# Mutating an antibody Fv against an anti-sigma factor antagonist

The target, an anti-sigma factor antagonist: MEIEHRKDVKADIMTVKGRMDAITTAEFDKKIEEIIQQKGNTIIVDFSGLDYISSAGLRSILSASKKLKGKGGTIILTALKDVVRDVFEISGFSSILTIHESVEKALVEI

The starting Fv, with VH and VL each numbered sequentially: VH: EVQLVESGGGLIQPGGSLRLSCVVSGFTVSSYAMSWIRQAPGKGLEWVSVIYKSGYIQYADSVKGRFTISRDSSQNTLYLQMNSLRAEDTAVYYCARVERGFHAWGQGTLVTVSS VL: DIQMTQSPSPLSASVGDRVTITCQASQDIYRTLNWYQQKPGKAPKLLIHDASTLQAGVPSRFSGSGSGTDFTFTISSLQPEDIATYYCQQTFDDRWTFGGGTKVEIK

The two are predicted to dock like this:
Amino acid sequence: MEIEHRKDVKADIMTVKGRMDAITTAEFDKKIEEIIQQKGNTIIVDFSGLDYISSAGLRSILSASKKLKGKGGTIILTALKDVVRDVFEISGFSSILTIHESVEKALVEI
Amino acid sequence: EVQLVESGGGLIQPGGSLRLSCVVSGFTVSSYAMSWIRQAPGKGLEWVSVIYKSGYIQYADSVKGRFTISRDSSQNTLYLQMNSLRAEDTAVYYCARVERGFHAWGQGTLVTVSS
Amino acid sequence: DIQMTQSPSPLSASVGDRVTITCQASQDIYRTLNWYQQKPGKAPKLLIHDASTLQAGVPSRFSGSGSGTDFTFTISSLQPEDIATYYCQQTFDDRWTFGGGTKVEIK
């Protein structure tokens, strides 16, 4: 799993590539924590390169969402594709998390 | 009207093979995730396999390597190829359309694996 | 895998009784929990998804509640046609598991 981070005027943007599972979620969690420590409030996650997500990955995203909400912030997911989109639809997490088609669309909405 | 009709069940010896079919109507088989669920006589429900809209496939550990889920949009049919059958595979097999859960089910087809 | 423990099983009640069935997940599944009704010789029928959302056409005497690991299914006033086995199912991940079932019978 690879994570890239850039700051935009409106948000911190994380690009996640590869697989998000029990082995790799620690990197995601660490990056979320770093952004929060740097006073990041809105985090947009670009999942266009994410090929797979496990229950551990889902728990990591939900934990990040809860943590950000507790600090007055938010996490926004974008660009879910293929099996990742299917998993989110079937699990019903789209009713709990904010999801947009692209990073660009998410930036317009905030 | 949404309908799912399973067929292909029967009596088979251990080590044998069967292919189950599930003909659907009222929707296109590839427009939803589709799943097989089974129920051994007098027992509870056990999920078997799913094929997602994207074509991604997942199996329960108890059947992985022996069963193959597939679909054919031209026939509007879901399949379950069952190989190396065991006595513990004896069950009624249901096909189901998947949304937030198993929203539509067929009537089931009985597979009996016995010497 | 996420284990689902369902109780009681079986359950006997009279027409008009409040019936309560519980389901416990081995891990936090948030609200990703469904309830099914299965009548003898029939396929299961989805009644409730996402812990508390009733399917269209399901009578209002059926309800669900809970989140995390502990979930409750309630029939507010048992009717003769509610004789069935009830199953919970987690949908947190794509390795779906069911509870063992609760057979509801009339005294």

Nothing was measured in a laboratory: every structure and outcome below was a computed prediction.

## Trial 1: VH Y56F and VL Y30N/T91A

VH Tyr56 lay against target Tyr52 and Val83, VL Tyr30 touched target Leu62, and the backbone of VL Thr91 hydrogen-bonded to target Ser91. For VH Y56F with VL Y30N/T91A, predicted binding was lower, and the starting design remained the incumbent.

VH Phe56 kept only target Val83, VL Asn30 reached target Leu62 and Ile96, and VL Ala91 lost the hydrogen bond. New contacts from VL Thr32 and Asp93 apparently did not compensate, although no single mutation could be blamed.

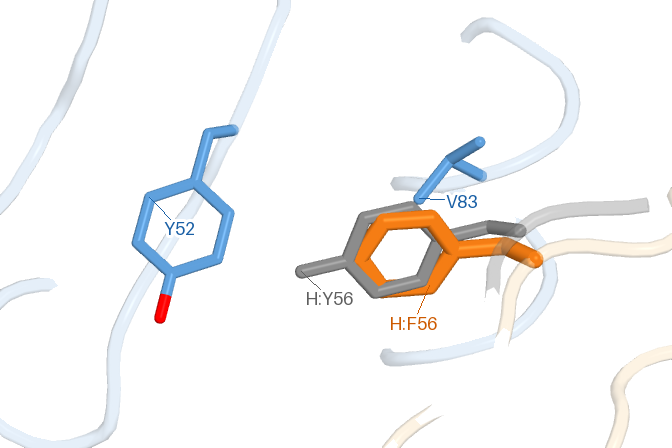
VH Y56F beside target Tyr52 and Val83, with the old side chain gray, the new one orange and target residues blue. Only one of the repeated predictions is pictured each time, with dashes for its possible hydrogen bonds; the text follows the consensus of the predictions, so the two can differ.

## Trial 2: VH R100E and VL T32L

VH Arg100 rested on target Gly92 and hydrogen-bonded to its backbone, while VL Thr32 touched target Phe93. As far as predicted binding went, VH R100E with VL T32L was severely detrimental.

The variant could not be placed reliably on the target. Glutamate cannot replace arginine as a hydrogen-bond donor, and leucine needs more room than threonine, so either change may have been responsible.

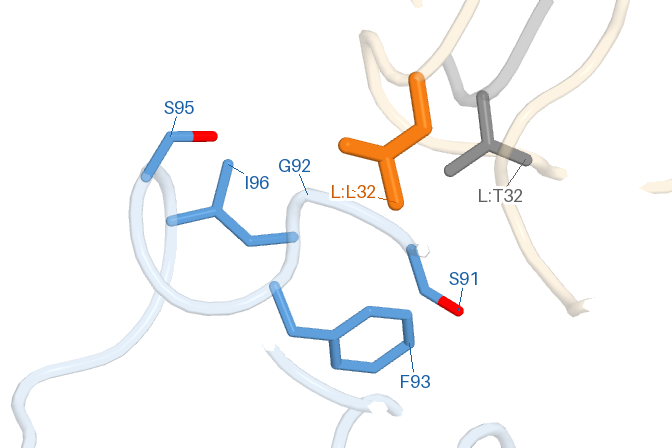
VL T32L with target Ser91, Gly92, Phe93, Ser95 and Ile96.

## Trial 3: VL D28E/Y30S

Here VL D28E/Y30S was examined. The backbone of VL Asp28 had hydrogen-bonded to target Arg59, and VL Tyr30 had covered target Leu62. Modelled binding was diminished by the pair.

VL Glu28 formed a salt bridge with target Lys66 in place of the earlier bond. VL Ser30 only grazed target Ile96, and VL Thr32 shifted from target Phe93 to Gly92. The new ion pair probably did not repay the lost hydrogen bond and nonpolar packing.

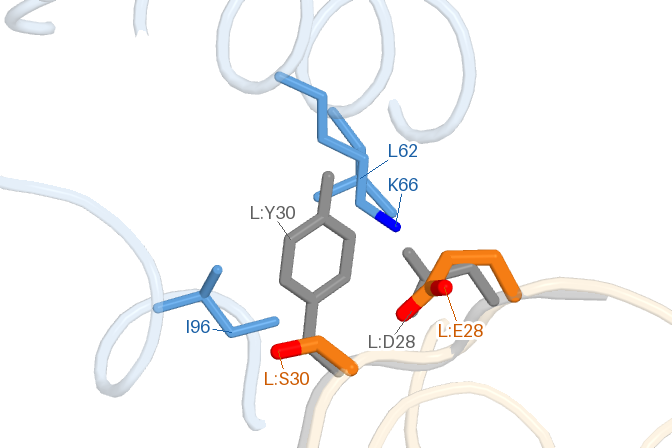
VL D28E/Y30S with target Leu62, Lys66 and Ile96, the old binder laid onto the new pose.

## Trial 4: VL D28T

VL D28T changed only the aspartate whose backbone bonded to target Arg59. Given this mutation, computed binding dropped sharply.

No dependable complex emerged, which a backbone contact alone does not explain. The aspartate may have supported the shape of CDR-L1, or its charge may have suited the nearby target Arg59 and Lys66.

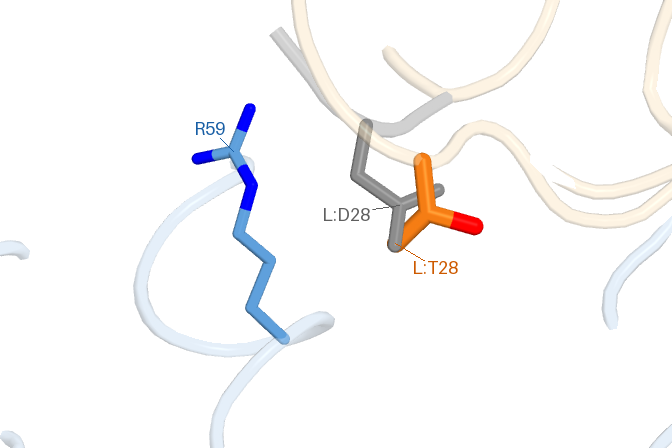
VL D28T with target Arg59.

## Trial 5: VL W96F

VL Trp96, in CDR-L3, leaned on target Ile90. When VL W96F was applied, predicted binding went up, and the variant became the incumbent.

VL Phe96 still met target Ile90, while VL Asp93 lost its packing against target Ser55. The smaller ring may have fitted more easily, but the contacts gave no clear reason for the gain.

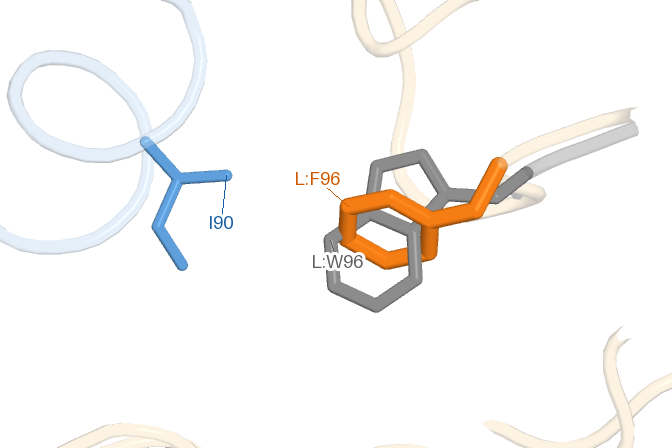
VL W96F with target Ile90.

## Trial 6: VH S54I and VL Y30L/F96R

VH Ser54 touched target Asp82 and bonded to target Asp86 through both backbone and hydroxyl. VL Tyr30 now met target Leu62 and Phe93, and VL Phe96 met target Ile90. With VH S54I and VL Y30L/F96R in place, the Fv was expected to bind far worse.

Its position on the target became uncertain. Removing a hydroxyl next to a carboxylate and putting a charge against isoleucine were both plausible causes.

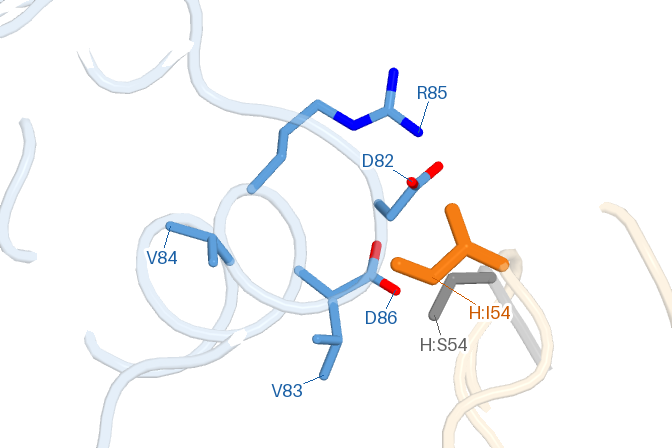
VH S54I with target Asp82 through Asp86, the variant laid onto the earlier design's pose.

## Trial 7: VH S54Y/V98G and VL F92H

VH Ser54 engaged target Asp82 and Asp86, VH Val98 touched target Ile90, and VL Phe92 sat among target Ser55, Arg59 and Phe93. For VH S54Y/V98G with VL F92H, predicted binding was much lower.

There was no trustworthy arrangement to inspect. The mutations added bulk at a polar site, removed a nonpolar side chain and made a ring more polar, any of which could have been costly.

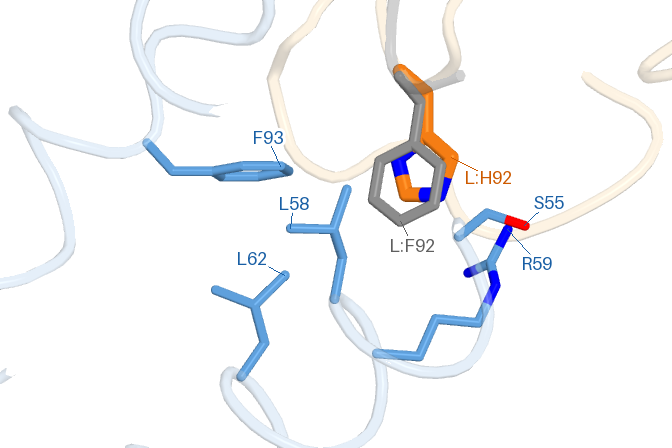
VL F92H with target Ser55, Leu58, Arg59, Leu62 and Phe93, the variant laid onto the earlier design's pose.

## Trial 8: VH E99T and VL F92Y

VH Glu99 only brushed target Ile90, whereas VL Phe92 pressed against target Ser55, Arg59 and Phe93. For modelled binding, VH E99T with VL F92Y proved strongly detrimental.

The prediction did not settle on a complex. The added tyrosine hydroxyl may have lacked room or a partner, though an effect of VH E99T on the shape of CDR-H3 could not be excluded.

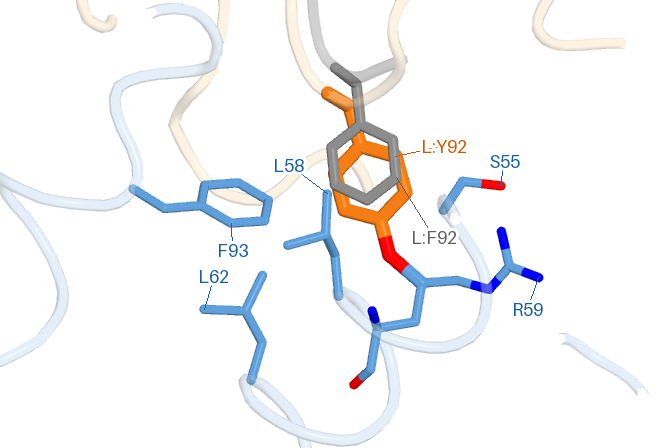
VL F92Y with target Ser55, Leu58, Arg59, Leu62 and Phe93.

## Trial 9: VH Y56A/R100S

This trial examined VH Y56A/R100S. In the incumbent, VH Tyr56 touched target Val83, and VH Arg100 lay on target Gly92 while bonding to the backbone of target Glu89. Predicted binding was greatly diminished.

New contacts could not be assigned with confidence. Both replacements were much shorter, and probably neither could reach its former partners.

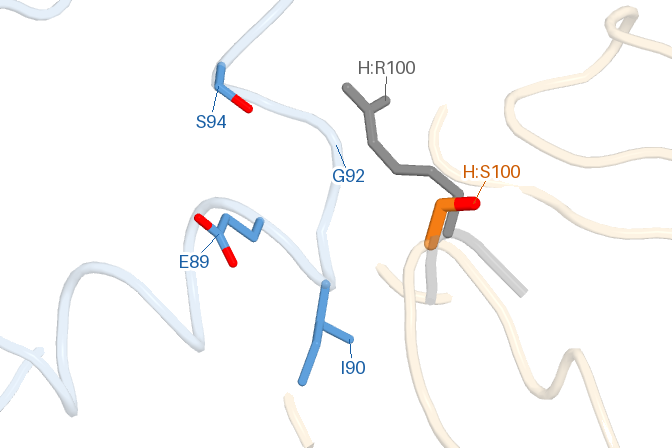
VH R100S with target Glu89, Ile90, Gly92 and Ser94.

## Trial 10: VH E99S and VL D28N/Y30R

VH Glu99 skimmed target Ile90, the VL Asp28 backbone bonded to target Arg59, and VL Tyr30 covered target Leu62 and Phe93. Given VH E99S and VL D28N/Y30R, computed binding fell steeply.

No binding mode was credible. One possible reason was that CDR-L1 had become more positive close to target Arg59 and Lys66, while also losing an aromatic ring.

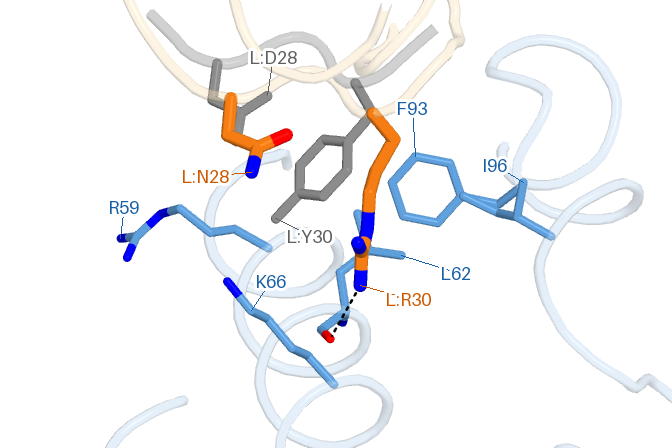
VL D28N/Y30R with target Arg59, Leu62, Lys66, Phe93 and Ile96.

## Trial 11: VL T32S

VL T32S removed a methyl group from the threonine that touched target Phe93. Once it was applied, predicted binding went down.

VL Ser32 instead hydrogen-bonded to the backbone of target Ser91, and VL Gln27 and Tyr30 gained packing against target Arg59 and Ile96, respectively. The lost contact with the target's aromatic ring seems to have been worth more than these additions.

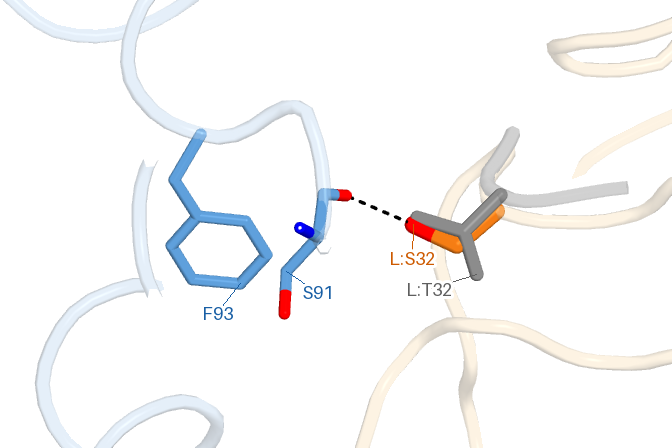
VL T32S with target Ser91 and Phe93.

## Trial 12: VL T32S/T91N

VL Thr32 rested against target Phe93, and VL Thr91 made only glancing contact with target Ile90 and Ser91. With VL T32S/T91N in place, the Fv was predicted to bind worse.

VL Ser32 and Asn91 hydrogen-bonded to the backbones of target Ser91 and Ile90, respectively. Again, added polar contacts apparently failed to make up for the packing lost at target Phe93.

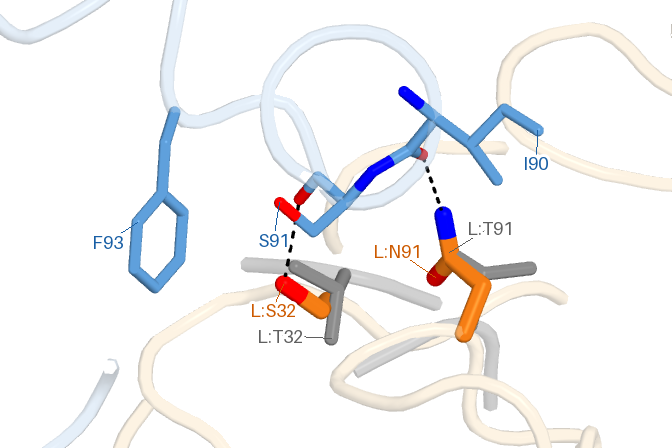
VL T32S/T91N with target Ile90, Ser91 and Phe93.

## Trial 13: VL F92W

VL F92W enlarged the ring lying among target Ser55, Arg59 and Phe93. For this mutation, modelled binding was far lower.

The Fv no longer had a well-defined placement. Because nothing else had changed, aromatic character alone was evidently insufficient here, and the site probably matched the size and shape of a phenyl ring.

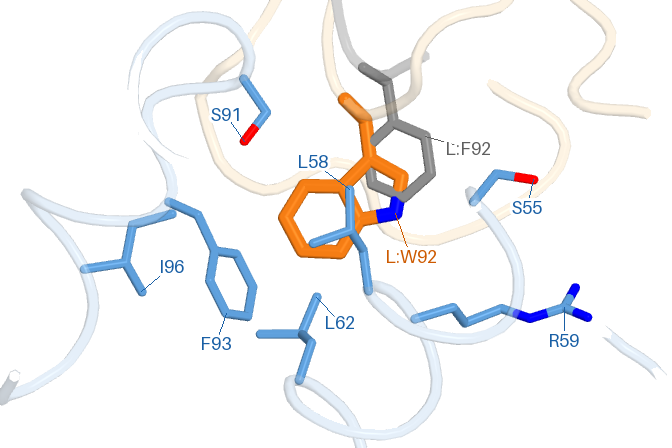
VL F92W with target Ser55, Leu58, Arg59, Leu62, Ser91, Phe93 and Ile96.

## Trial 14: VL R31F/T91S/R95P

VL Arg31 scarcely reached target Ser95 and Ile96, VL Thr91 grazed target Ile90 and Ser91, and VL Arg95 had no persistent target contact. As far as predicted binding went, VL R31F/T91S/R95P was beneficial, and it joined VL W96F in the incumbent.

VL Phe31 settled against target Gly92, Phe93 and Ile96, and VL Asp93 gained packing and a hydrogen bond with target Ser55. VL Ser91 remained marginal, and VL Pro95 stayed out of steady contact. Covering a nonpolar patch with the new ring was the most visible explanation, but the trial did not separate the mutations.

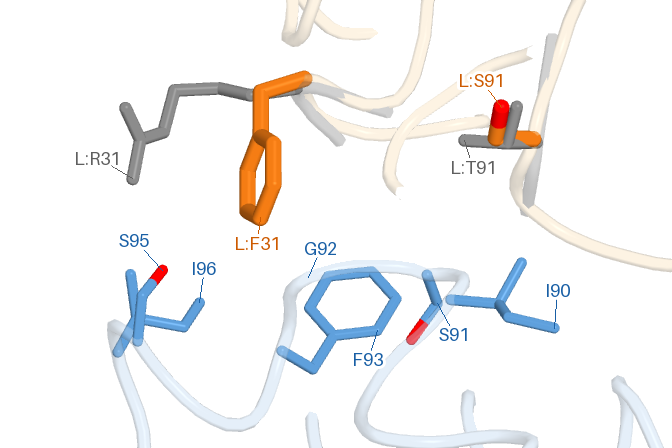
VL R31F/T91S with target Ile90, Ser91, Gly92, Phe93, Ser95 and Ile96.

## Trial 15: VL Y30W

Here VL Y30W was examined, replacing the tyrosine over target Leu62 and Phe93. Computed binding was essentially unaffected, and the incumbent kept tyrosine.

VL Trp30 touched the same residues. VL Thr32 gained contact with target Ser91, and the hydrogen bond from VL Asp93 moved to the backbone of target Ser55. This site appeared to have room for either aromatic side chain.

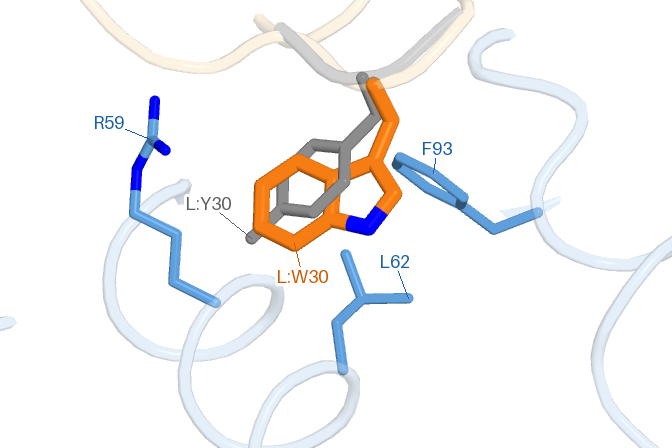
VL Y30W with target Arg59, Leu62 and Phe93.

## Trial 16: VL F92R

VL Phe92 now contacted target Ser55, Leu58, Arg59 and Phe93. Given VL F92R, predicted binding dropped heavily.

The complex could not be modelled with confidence. Repulsion from target Arg59 may have contributed, but a need for a close-fitting nonpolar ring would also account for the histidine, tyrosine and tryptophan variants.

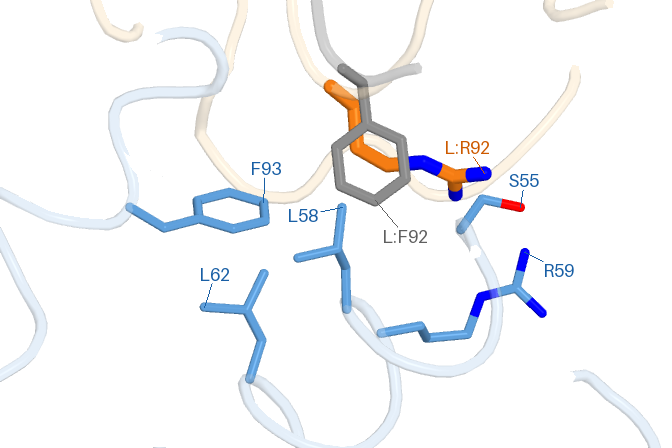
VL F92R with target Ser55, Leu58, Arg59, Leu62 and Phe93.

## Trial 17: VH Q58N and VL D94T

Neither VH Gln58, in CDR-H2, nor VL Asp94, in CDR-L3, touched the target consistently. When VH Q58N and VL D94T were applied, modelled binding went up, and both entered the incumbent.

The new residues made no lasting target contact either. VL Thr32 gained packing against target Ser91, while VL Phe96 lost its contact with target Ile90. These shifts did not explain the gain, which may have come indirectly from the loops.

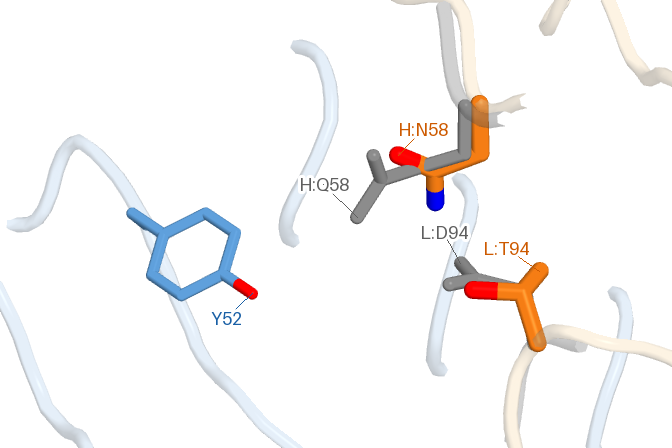
VH Q58N and VL D94T with target Tyr52.

## Trial 18: VL F31N

VL Phe31 lay across target Gly92, Phe93 and Ile96. With VL F31N in place, the Fv was expected to bind worse, so phenylalanine stayed.

VL Asn31 had no stable contact with the target. This single change supported the inference that the ring's nonpolar packing mattered in its own right.

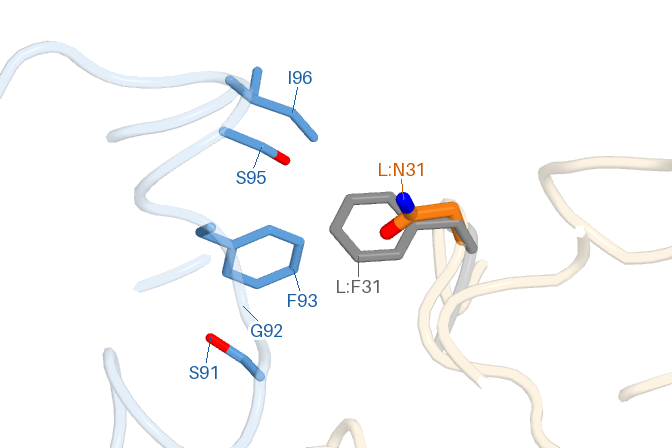
VL F31N with target Ser91, Gly92, Phe93, Ser95 and Ile96.

## The resulting design and what the target wants

The best design came from trial 17. It carried VH Q58N and VL R31F/T91S/D94T/R95P/W96F, had a confidently modelled interface, and was predicted to bind far better than the starting Fv.

Its sequence: VH: EVQLVESGGGLIQPGGSLRLSCVVSGFTVSSYAMSWIRQAPGKGLEWVSVIYKSGYINYADSVKGRFTISRDSSQNTLYLQMNSLRAEDTAVYYCARVERGFHAWGQGTLVTVSS VL: DIQMTQSPSPLSASVGDRVTITCQASQDIYFTLNWYQQKPGKAPKLLIHDASTLQAGVPSRFSGSGSGTDFTFTISSLQPEDIATYYCQQSFDTPFTFGGGTKVEIK

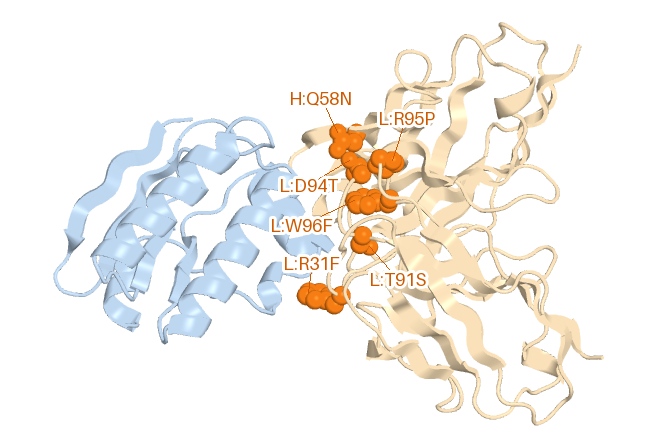
The whole final complex, with the target pale blue, the binder pale orange and the side chains that differ from the start as orange spheres.

The predictions favored nonpolar cover around target Phe93 and its neighbors Leu58, Leu62 and Ile96. That meant phenylalanine at VL 92 and VL 31, tyrosine or tryptophan at VL 30, and threonine rather than serine at VL 32. At the polar edge, they favored keeping VL Asp28, which joined VL Gln27 in bonding to target Arg59, while VL Asp93 bonded to target Ser55. Phenylalanine was preferred to tryptophan at VL 96, although its direct contact did not persist.

VH held the target stretch from Asp82 to Gly92. VH Tyr52, Tyr56 and Val98 supplied aromatic and aliphatic cover for target Val83 and Ile90. The small VH Ser54 bonded to target Asp86, VH Lys53 paired with target Glu89, and VH Arg100 lay on target Gly92. These VH residues were changed only in combination or not at all, so the case for keeping each was less direct.

The predictions argued against replacing VL Phe92, even with another aromatic residue, and against giving up nonpolar packing for an extra hydrogen bond or salt bridge. They favored keeping the established contacts, with either a conservative change of ring or changes at positions that had made little contact with the target.